# Antibody recognition of an Azospirillum plasmid stabilization protein

The target was a plasmid stabilization protein from Azospirillum.

Target sequence: MEPGSDASRVPCIPQGRQGRLTALRVIQSPRAKRDVIDHYTRIGLRNEDAAEHFLMAVARAVSRIAERPDIGSTRLWRNPALRGVRAWPVIGFERYIVYYRRQTPDSLRILRLLHGAVLPEGALRTPD

Starting antibody Fv, numbered sequentially along each chain: VH: QVQLVQSGAEVKKPGSSVKVSCKASGGFISVLHLSWVRQAPGQGLEYLGWILAFYDDTKYNEKFKGRVTITADKSTSTAYMELSSLRSEDTAVYYCARLWGPSKSKKSSFSYWGQGTMVTVSS VL: DVVMTQSPLSLPVTLGQPASISCRSSQSVVSSDGITALYWFQQRPGQSPRRLIYKASNRDSGVPDRFSGSGSGTDFTLKISRVEAEDVGVYYCMQLLEPPYTFGQGTKLEIK

Folding the sequences together gives this model.
């Protein structure tokens, strides 16, 4: 049985919110935004209800990362430019992985949202 | 059940702009892939563009690029289509619509077309 | 742009007889995942369009079973097994795979 959706969580990406001492400001890269839209569209061609749930799940995943930026898995990246990049699955859509890094002490950057079949190191070479 | 309710008819002069609203009742506009379509009198349907309000992401039919602007206000669950530099051939009924995606389980799987907004461009 | 071509553009039909509307796309409207993004809409006189068929062959909720869609790739057909008076209107096919999304020209169904 899947838990019901939390109606108090408006489906949006938290950005620049004030009044939260524990949550980082989220910077969504243009490529990450395009990734989400492309996945949403592909999922929606198959099942529009699933596409709506996907966006809600993405918003929840980003919010959780903003609150606890160290929960994502680290990887042994061959490219040193990828140092600090972490991976976190979209709960409910676990084949979809959010790749992110701390950008400043108070912010993080969502770099990509990739399907698990995609080899991430190549895809992350061109982050925008 | 989700309904799309549009603003009322407008009469405009050539060269002006029109902004048509589309309120999504009973749902969250932010998760919708909402399209705009028009129909000139006696003519077929013509696609204008879409918005995914979650990211304010828009895609326009290139025929209208530069004259059409689609926006959304998530707090009021309302999308807008603005068409500038109006000409007489822009006289049409303008629709907002949720066009794609199956809904296998819901009776709200429906026609998600707004009621239409007549825009008349005349001097 | 993907061009959608309907045939016929005008379709007078005797009540109770079948009707068939053809739609062809200038390129495949099948996604890489195998989803056929071909849709049929009905517009009754004075009304907004409504969706009849999604993904080529699936009837939308509340659409009578006398309506059926078929086809694949680039060739599609909407059939009405027994035309009723309420079926008068204009029928559009539409592809929703490649932006900009495009409609066929419409087929006006009339009772003769």
């Amino acid at each position: 049985m899947e838990p019901g959706s939390d109606a108090s969580r408006v489906p949006c990406i938290p950005q620049g919110r004030q009044g939260r001492l524990t949550a980082l400001r989220v910077i969504q890269s243009p490529r990450a935004k395009r990734d989400v839209i492309d996945h949403y569209t592909r999922i929606g061609l198959r099942n529009e209800d699933a596409a709506e749930h996907f966006l809600m799940a993405v918003a929840r995943a980003v919010s959780r990362i903003a609150e606890r930026p160290d929960i994502g898995s680290t990887r042994l990246w061959r490219n040193p430019a990828l140092r600090g990049v972490r991976a976190w699955p979209v709960i409910g859509f676990e084949r979809y992985i959010v790749y992110y890094r701390r950008q400043t002490p108070d912010s993080l950057r969502i770099l990509r949202l990739l399907h698990g079949a995609v080899l991430p190191e190549g895809a992350l070479r061109t982050p925008d | 059940q989700v309904q799309l309710v549009q603003s009322g008819a407008e009469v405009k002069k050539p060269g002006s702009s029109v902004k048509v609203s589309c309120k999504a009742s009973g749902g969250f506009i932010s998760v919708l892939h909402l399209s705009w379509v028009r129909q000139a009198p006696g003519q077929g349907l013509e696609y204008l563009g879409w918005i995914l309000a979650f990211y304010d992401d828009t895609k326009y039919n290139e025929k209208f690029k530069g004259r059409v602007t689609i926006t959304a206000d998530k707090s009021t669950s309302t999308a807008y289509m603005e068409l500038s530099s109006l000409r007489s051939e822009d006289t049409a009924v303008y629709y907002c619509a949720r066009l794609w995606g199956p809904s296998k389980s819901k009776k709200s799987s429906f026609s998600y077309w707004g009621q239409g907004t007549m825009v008349t461009v005349s001097s | 742009d993907v061009v959608m071509t309907q045939s016929p553009l005008s379709l007078p039909v005797t009540l109770g007889q079948p009707a068939s509307i053809s739609c062809r796309s200038s390129q495949s409207v099948v996604s890489s995942d195998g989803i056929t993004a071909l849709y049929w809409f009905q517009q009754r006189p004075g009304q907004s369009p409504r969706r009849l068929i999604y993904k080529a062959s699936n009837r939308d909720s509340g659409v009578p079973d006398r309506f059926s869609g078929s086809g694949s790739g680039t060739d599609f057909t909407l059939k009405i097994s027994r035309v009723e008076a309420e079926d008068v209107g204009v029928y559009y096919c539409m592809q929703l795979l490649e932006p900009p999304y495009t409609f066929g020209q419409g087929t006006k169904l009339e009772i003769k």

All structures and effects on binding described here were predicted by a model, not measured in a laboratory.

## Heavy-chain S30D/H33V/L52V

The first candidate, heavy-chain S30D/H33V/L52V, ranked far lower than the starting design, which remained the reference. Heavy-chain His33 and Leu52 had both rested against target Tyr40, and Leu52 also met target Leu55, while heavy-chain Ser30 had no regular partner. The shorter valines may have left Tyr40 poorly covered, but the candidate could not be placed reliably enough to tell.

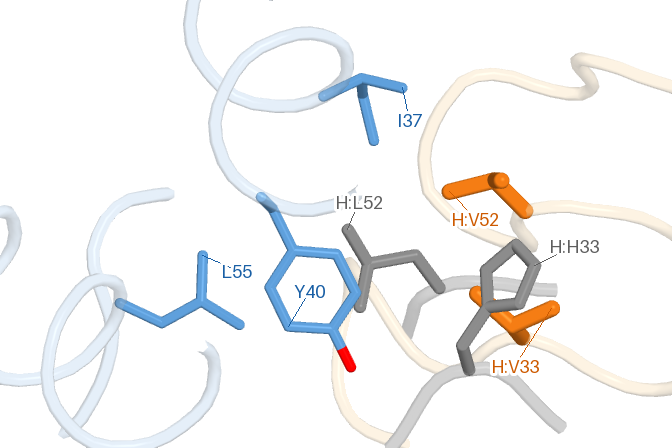
Heavy-chain H33V/L52V near target Ile37, Tyr40 and Leu55, with old side chains gray, new ones orange and target residues blue. These views use one predicted model apiece and draw its polar contacts as dashes; the description keeps to bonds found in a majority of the models.

## Heavy-chain Y55F/W100V/P102E

Heavy-chain Y55F/W100V/P102E also ranked much lower, and yielded no dependable complex. In the reference, heavy-chain Tyr55 hydrogen-bonded to target Gln28, and heavy-chain Trp100 lay across target Tyr40, Gly44 and Glu48. Phenylalanine lacks the hydroxyl, and valine offers far less surface than an indole. Replacing Pro102 with glutamate may also have introduced repulsion from target Glu48 and Asp49, which the proline had grazed.

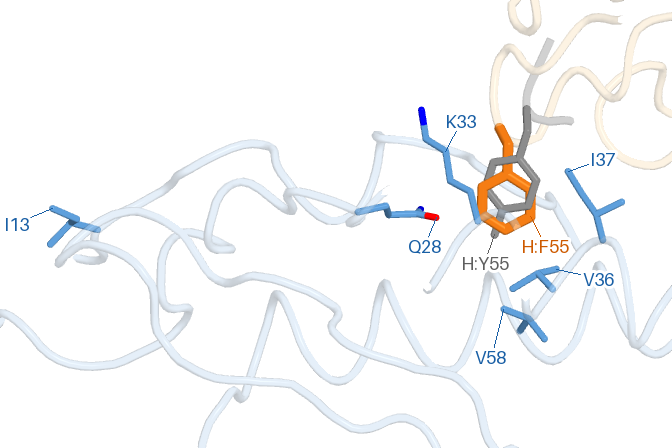
Heavy-chain Y55F beside target Gln28, Lys33, Val36 and Ile37.

## Heavy-chain V31N/Y55I and light-chain I35W

Combining heavy-chain V31N/Y55I with light-chain I35W gave a far lower rank. Each change affected an existing contact: heavy-chain Val31 with target Tyr40 and Glu52, heavy-chain Tyr55 with target Gln28, Lys33, Val36 and Ile37, and light-chain Ile35 with target Leu45 and Arg46. With the new binding mode uncertain, the loss could not be traced to any one of them.

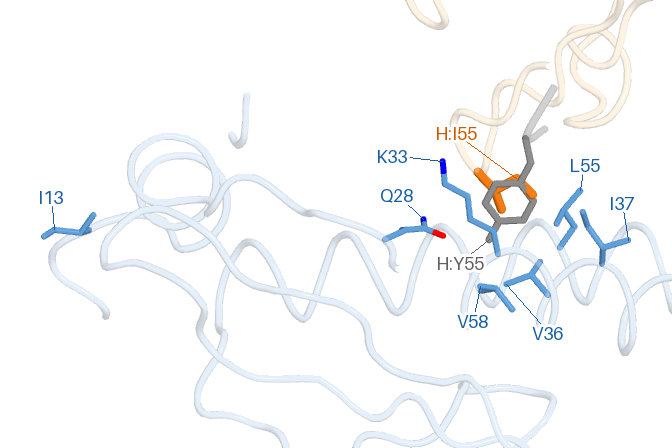
Heavy-chain Y55I among target Gln28, Lys33, Val36, Ile37 and Leu55.

## Heavy-chain S30G/L32V and light-chain D33E

Heavy-chain S30G/L32V with light-chain D33E ranked about level with the reference and was not kept. Light-chain Glu33 stayed against target Arg42, exchanging a backbone hydrogen bond to target Arg46 for salt bridges with both arginines. The new heavy-chain residues only brushed the target, though their neighbor Val31 reached target Met56. Either acid appeared to suit the basic patch.

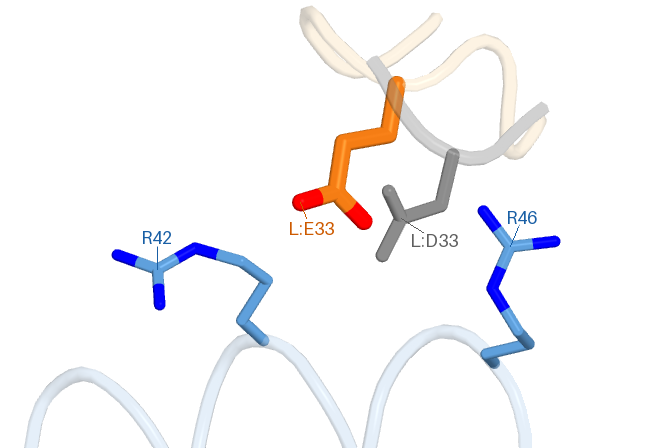
Light-chain D33E with target Arg42 and Arg46.

## Heavy-chain I29L/V31I/F54M

The rank was again essentially unchanged with heavy-chain I29L/V31I/F54M, so the reference stood. Heavy-chain Phe54 had contacted target Pro11, Leu55 and Ala59, whereas methionine retained only Leu55. Heavy-chain Ile31 made merely glancing contacts, and position 29 stayed clear of the target. New salt bridges, from light-chain Asp33 to target Arg46 and from light-chain Arg51 to target Glu48, may have offset the thinner packing.

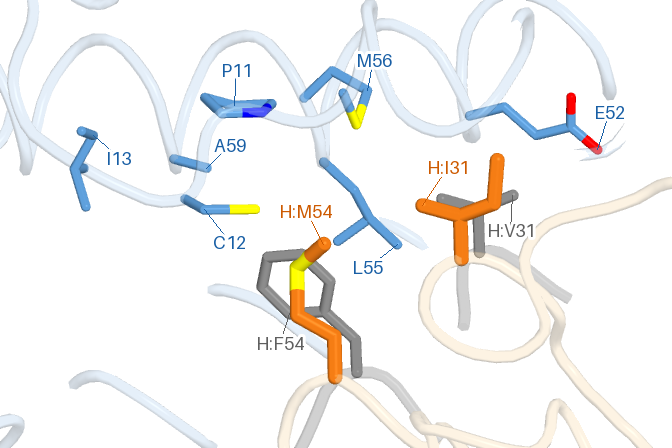
Heavy-chain V31I/F54M near target Pro11, Glu52, Leu55, Met56 and Ala59.

## Heavy-chain L52Y/F54M/K106N

The candidate bearing heavy-chain L52Y/F54M/K106N ranked far lower and had no trustworthy placement. Heavy-chain Lys106 had lacked a steady contact, and F54M had been tolerated in the previous combination. Suspicion therefore fell on L52Y, since a tyrosine may be too bulky where leucine had fitted against target Tyr40 and Leu55.

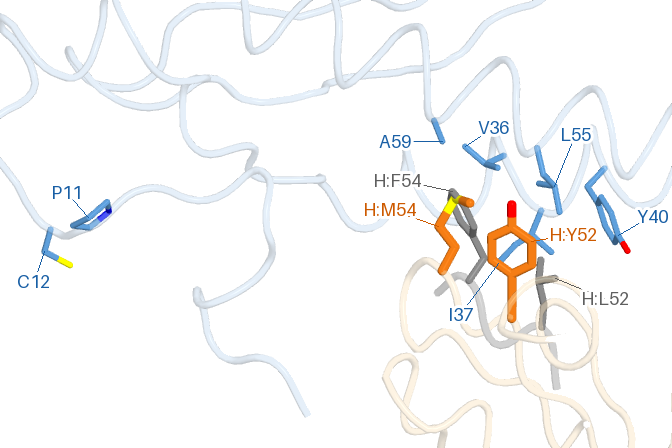
Heavy-chain L52Y/F54M beside target Ile37, Tyr40, Leu55 and Ala59.

## Heavy-chain F28Y/F54Y and light-chain D33L

Heavy-chain F28Y/F54Y plus light-chain D33L likewise ranked much lower, with its complex unresolved. Heavy-chain Phe28 had made no consistent contact, but F54Y added a hydroxyl near the nonpolar target residues Pro11, Leu55 and Ala59. Light-chain D33L removed the negative charge beside target Arg42 and Arg46. Either mismatch in polarity could have contributed.

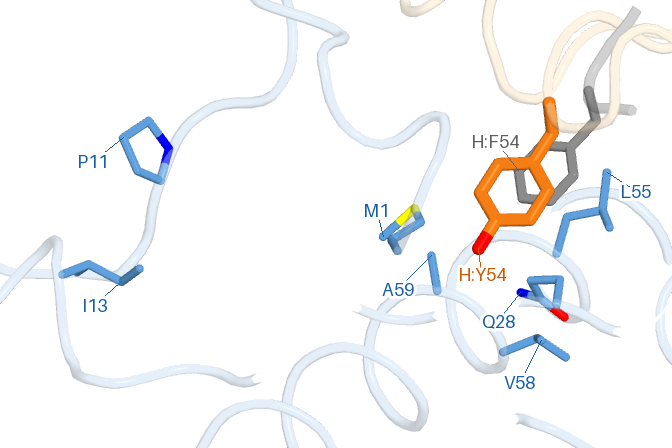
Heavy-chain F54Y among target Pro11, Ile13, Leu55 and Ala59.

## Heavy-chain V31T/H33M/P102V

Heavy-chain V31T/H33M/P102V ranked higher and became the reference. Heavy-chain Thr31 preserved the backbone hydrogen bond to target Tyr40 and extended its packing from target Glu52 to Pro11 and Leu55. Heavy-chain Met33 engaged Tyr40 as histidine had, while heavy-chain Val102 remained peripheral.

Elsewhere, heavy-chain Phe28 and Lys74 reached target Val10, and light-chain Asp33 lost its backbone hydrogen bond to target Arg46. Broader packing plausibly explained the gain, although no single change could be credited.

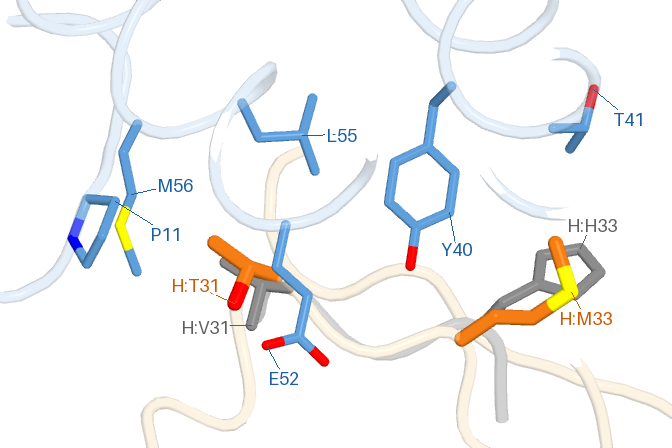
Heavy-chain V31T/H33M near target Pro11, Tyr40, Glu52 and Leu55.

## Heavy-chain F54P and light-chain D33G/L96F

Against the new reference, heavy-chain F54P with light-chain D33G/L96F ranked far lower. Heavy-chain Phe54 had spanned target Pro11, Cys12, Ile13, Leu55 and Ala59, but proline reached only Leu55. Light-chain Gly33 gave up a salt bridge to target Arg42, and light-chain position 96 still just skimmed target Leu45. The antibody shifted, and heavy-chain Phe28 left the target's N-terminal segment. Lost packing and lost charge pairing probably both mattered.

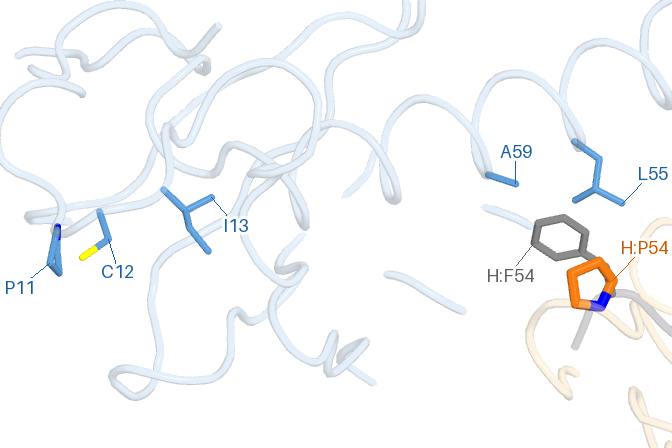
Heavy-chain F54P with target Pro11, Cys12, Ile13, Leu55 and Ala59.

## Heavy-chain F28G/S30Y and light-chain D33S

Heavy-chain F28G/S30Y together with light-chain D33S ranked lower. Removing the heavy-chain Phe28 ring abolished its packing against target Arg9, Val10 and Pro11. Heavy-chain Tyr30 found target Met56 but lacked the serine's hydrogen bond to the Pro11 backbone. Light-chain Ser33, being neutral, could not sustain the salt bridge to target Arg42. The new contact with Met56 apparently did not repay these losses.

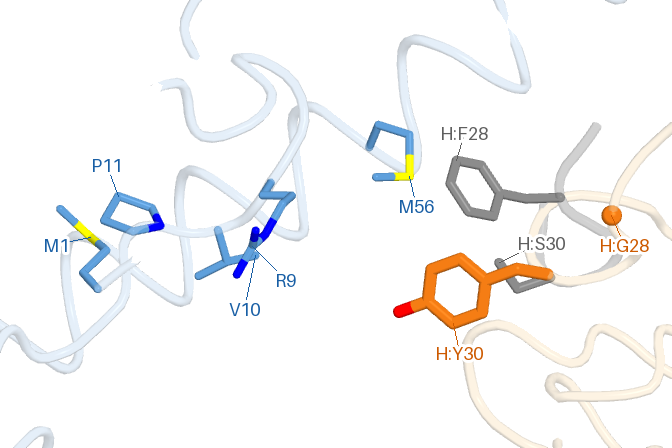
Heavy-chain F28G/S30Y near target Arg9, Val10, Pro11 and Met56.

## Heavy-chain G26W/W50L/Y55H

With heavy-chain G26W/W50L/Y55H, the rank was far lower. Heavy-chain Tyr55 had hydrogen-bonded to target Gln28 and lain against target Ile13, Lys33, Val36 and Ile37. Histidine held none of these, perhaps being too polar for this largely hydrophobic surface. Heavy-chain Leu50 met target Ile37 more fully than tryptophan had, and heavy-chain Trp26 found no partner. The antibody also moved, gaining a salt bridge from heavy-chain Lys59 to target Asp38 but detaching heavy-chain Phe28.

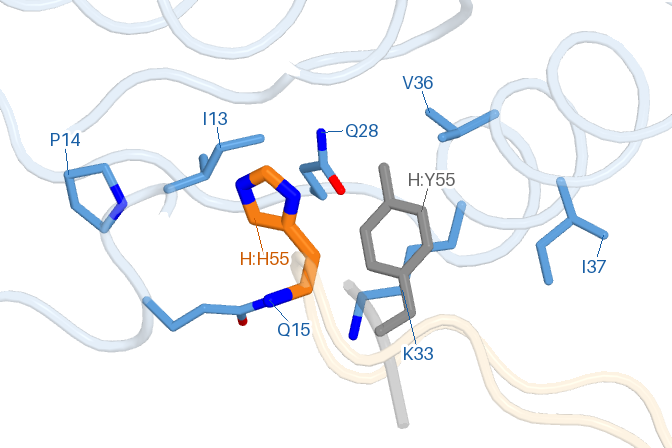
Heavy-chain Y55H beside target Ile13, Gln28, Lys33, Val36 and Ile37.

## Heavy-chain L32R/Y55L/W100N

Heavy-chain L32R/Y55L/W100N ranked higher and was carried forward as the reference. Where heavy-chain Leu32 had simply leaned on target Glu52, arginine formed salt bridges with target Glu48, Asp49 and Glu52. Heavy-chain Leu55 surrendered the hydrogen bond to target Gln28 but made nonpolar contact with target Val36, Ile37 and Leu55. Heavy-chain Asn100 retained only a light touch on target Glu48 in place of the indole's broad footprint.

The antibody shifted, so that heavy-chain Thr31 hydrogen-bonded to target Glu52 while heavy-chain Phe28 lost its contacts. Matching the acidic cluster with a positive charge seemed the likeliest compensation for so much lost aromatic packing.

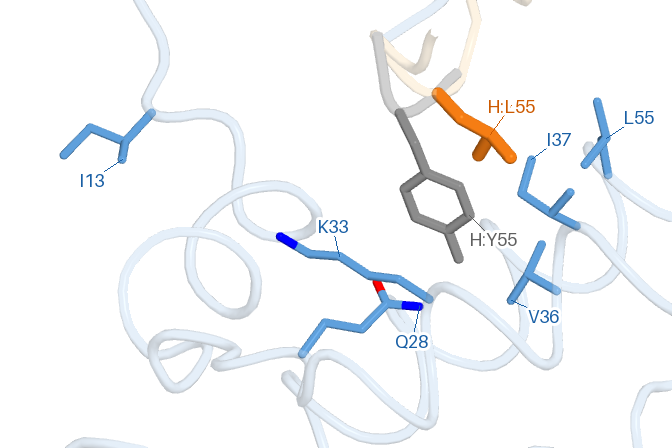
Heavy-chain Y55L among target Gln28, Val36, Ile37 and Leu55.

## Heavy-chain D57E and light-chain L97I/P99F

Adding heavy-chain D57E and light-chain L97I/P99F produced a candidate that ranked higher still and replaced the reference. The local contacts did not explain why. Heavy-chain Glu57 lay against target Ile37 as aspartate had, light-chain position 97 still grazed target Leu45, and light-chain position 99 stayed out of contact. The benefit may have been indirect, since heavy-chain Asn100 settled against target Glu48 and heavy-chain Gly101 gained a backbone hydrogen bond to it.

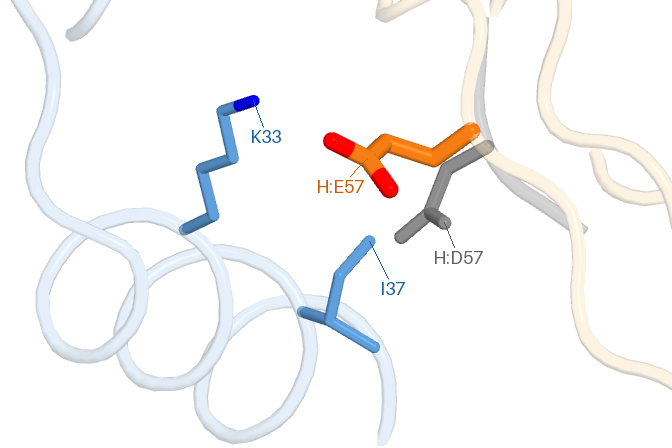
Heavy-chain D57E with target Lys33 and Ile37.

## Heavy-chain S30T/F54L/S103R

Heavy-chain S30T/F54L/S103R ranked lower than this reference. Heavy-chain Leu54 kept target Leu55 but lost target Ala59, and heavy-chain Thr31 and Leu55 both disengaged from the target leucine. Heavy-chain Arg103 converted a hydrogen bond with target Asp49 into a salt bridge, while heavy-chain position 30 remained unengaged. The looser hydrophobic packing appeared to outweigh any benefit from the added charge.

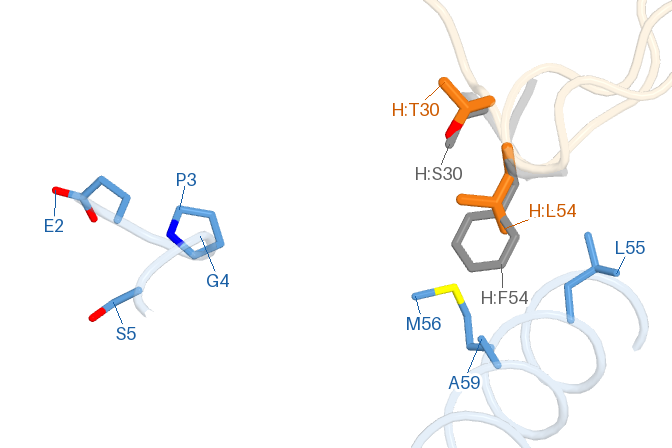
Heavy-chain S30T/F54L near target Leu55, Met56 and Ala59.

## Heavy-chain R32Y/V102T and light-chain D33N

The combination of heavy-chain R32Y/V102T and light-chain D33N ranked far lower and could not be positioned with confidence. It removed the charges that had paired heavy-chain Arg32 with the target's acidic cluster and light-chain Asp33 with target Arg42. Heavy-chain Val102 had bonded to target Glu48 backbone to backbone, which threonine could in principle also do, so the missing charges were the more probable cause.

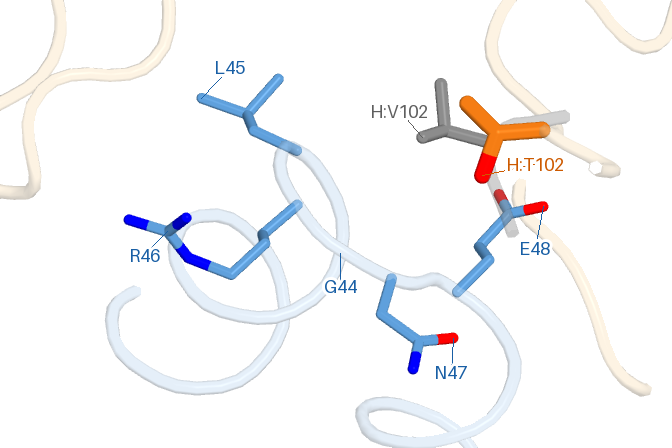
Heavy-chain V102T, superimposed on the reference's pose, beside target Gly44 through Glu48.

## Heavy-chain R32L/F54M/L55Y

Heavy-chain R32L/F54M/L55Y, which restored two starting residues, ranked much lower. Heavy-chain Leu32 only brushed target Tyr40 and Glu52, and the arginine's salt bridges vanished. So did the hydrogen bonds from heavy-chain Thr31, Val102 and Ser103 to the same acidic cluster. Heavy-chain Met54 preserved contact with target Leu55 and Ala59, while heavy-chain Tyr55 met target Val36 instead of target Leu55. The pattern suggested that Arg32 had organized a wider polar network, although it was never changed alone.

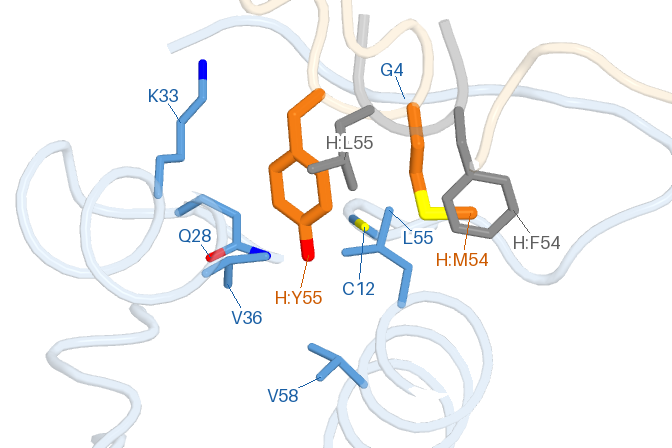
Heavy-chain F54M/L55Y near target Gln28, Lys33, Val36 and Leu55.

## The resulting design

The best design overall carried heavy-chain V31T/L32R/H33M/Y55L/D57E/W100N/P102V and light-chain L97I/P99F. It ranked far higher than the starting antibody, and its interface was predicted with confidence.

Final sequence: VH: QVQLVQSGAEVKKPGSSVKVSCKASGGFISTRMLSWVRQAPGQGLEYLGWILAFLDETKYNEKFKGRVTITADKSTSTAYMELSSLRSEDTAVYYCARLNGVSKSKKSSFSYWGQGTMVTVSS VL: DVVMTQSPLSLPVTLGQPASISCRSSQSVVSSDGITALYWFQQRPGQSPRRLIYKASNRDSGVPDRFSGSGSGTDFTLKISRVEAEDVGVYYCMQLIEFPYTFGQGTKLEIK

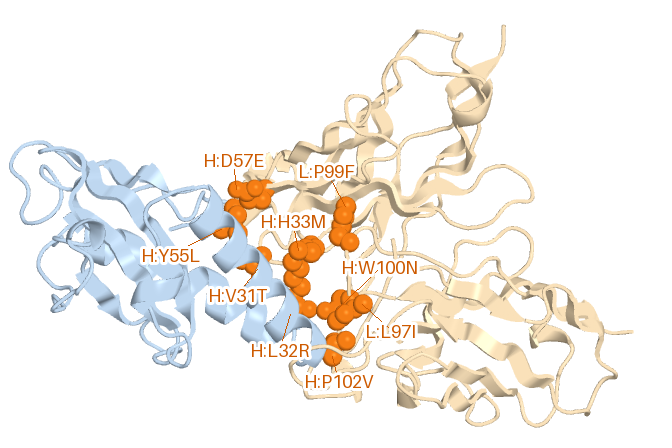
The whole final complex, with the target pale blue, the antibody pale orange and side chains that differ from the start as orange spheres.

## What the predictions favored

The predictions favored complementary charges at two target patches. Arginine at heavy-chain position 32 faced target Glu48, Asp49 and Glu52, supported by hydrogen bonds from heavy-chain Thr31, Ser103 and the backbone of Gly101 and Val102. Nearby, heavy-chain Asn100 bonded to the backbone of target Gly44. An acid at light-chain position 33 faced target Arg42 and Arg46, with light-chain Ile35 and Ala37 covering target Leu45.

They also favored close nonpolar packing along the target's helices: heavy-chain Met33 and Leu52 on target Tyr40, heavy-chain Trp50 on target Ile37, and heavy-chain Leu52, Phe54 and Leu55 around target Leu55. Contacts with target Gln28 and the N-terminal segment proved dispensable in the best model.

Because changes always came in groups, the cautions remained inferences. The predictions argued against neutralizing heavy-chain Arg32 or light-chain Asp33, against shrinking or enlarging heavy-chain Leu52, and against replacing heavy-chain Phe54, where only methionine was tolerated, and only in one combination.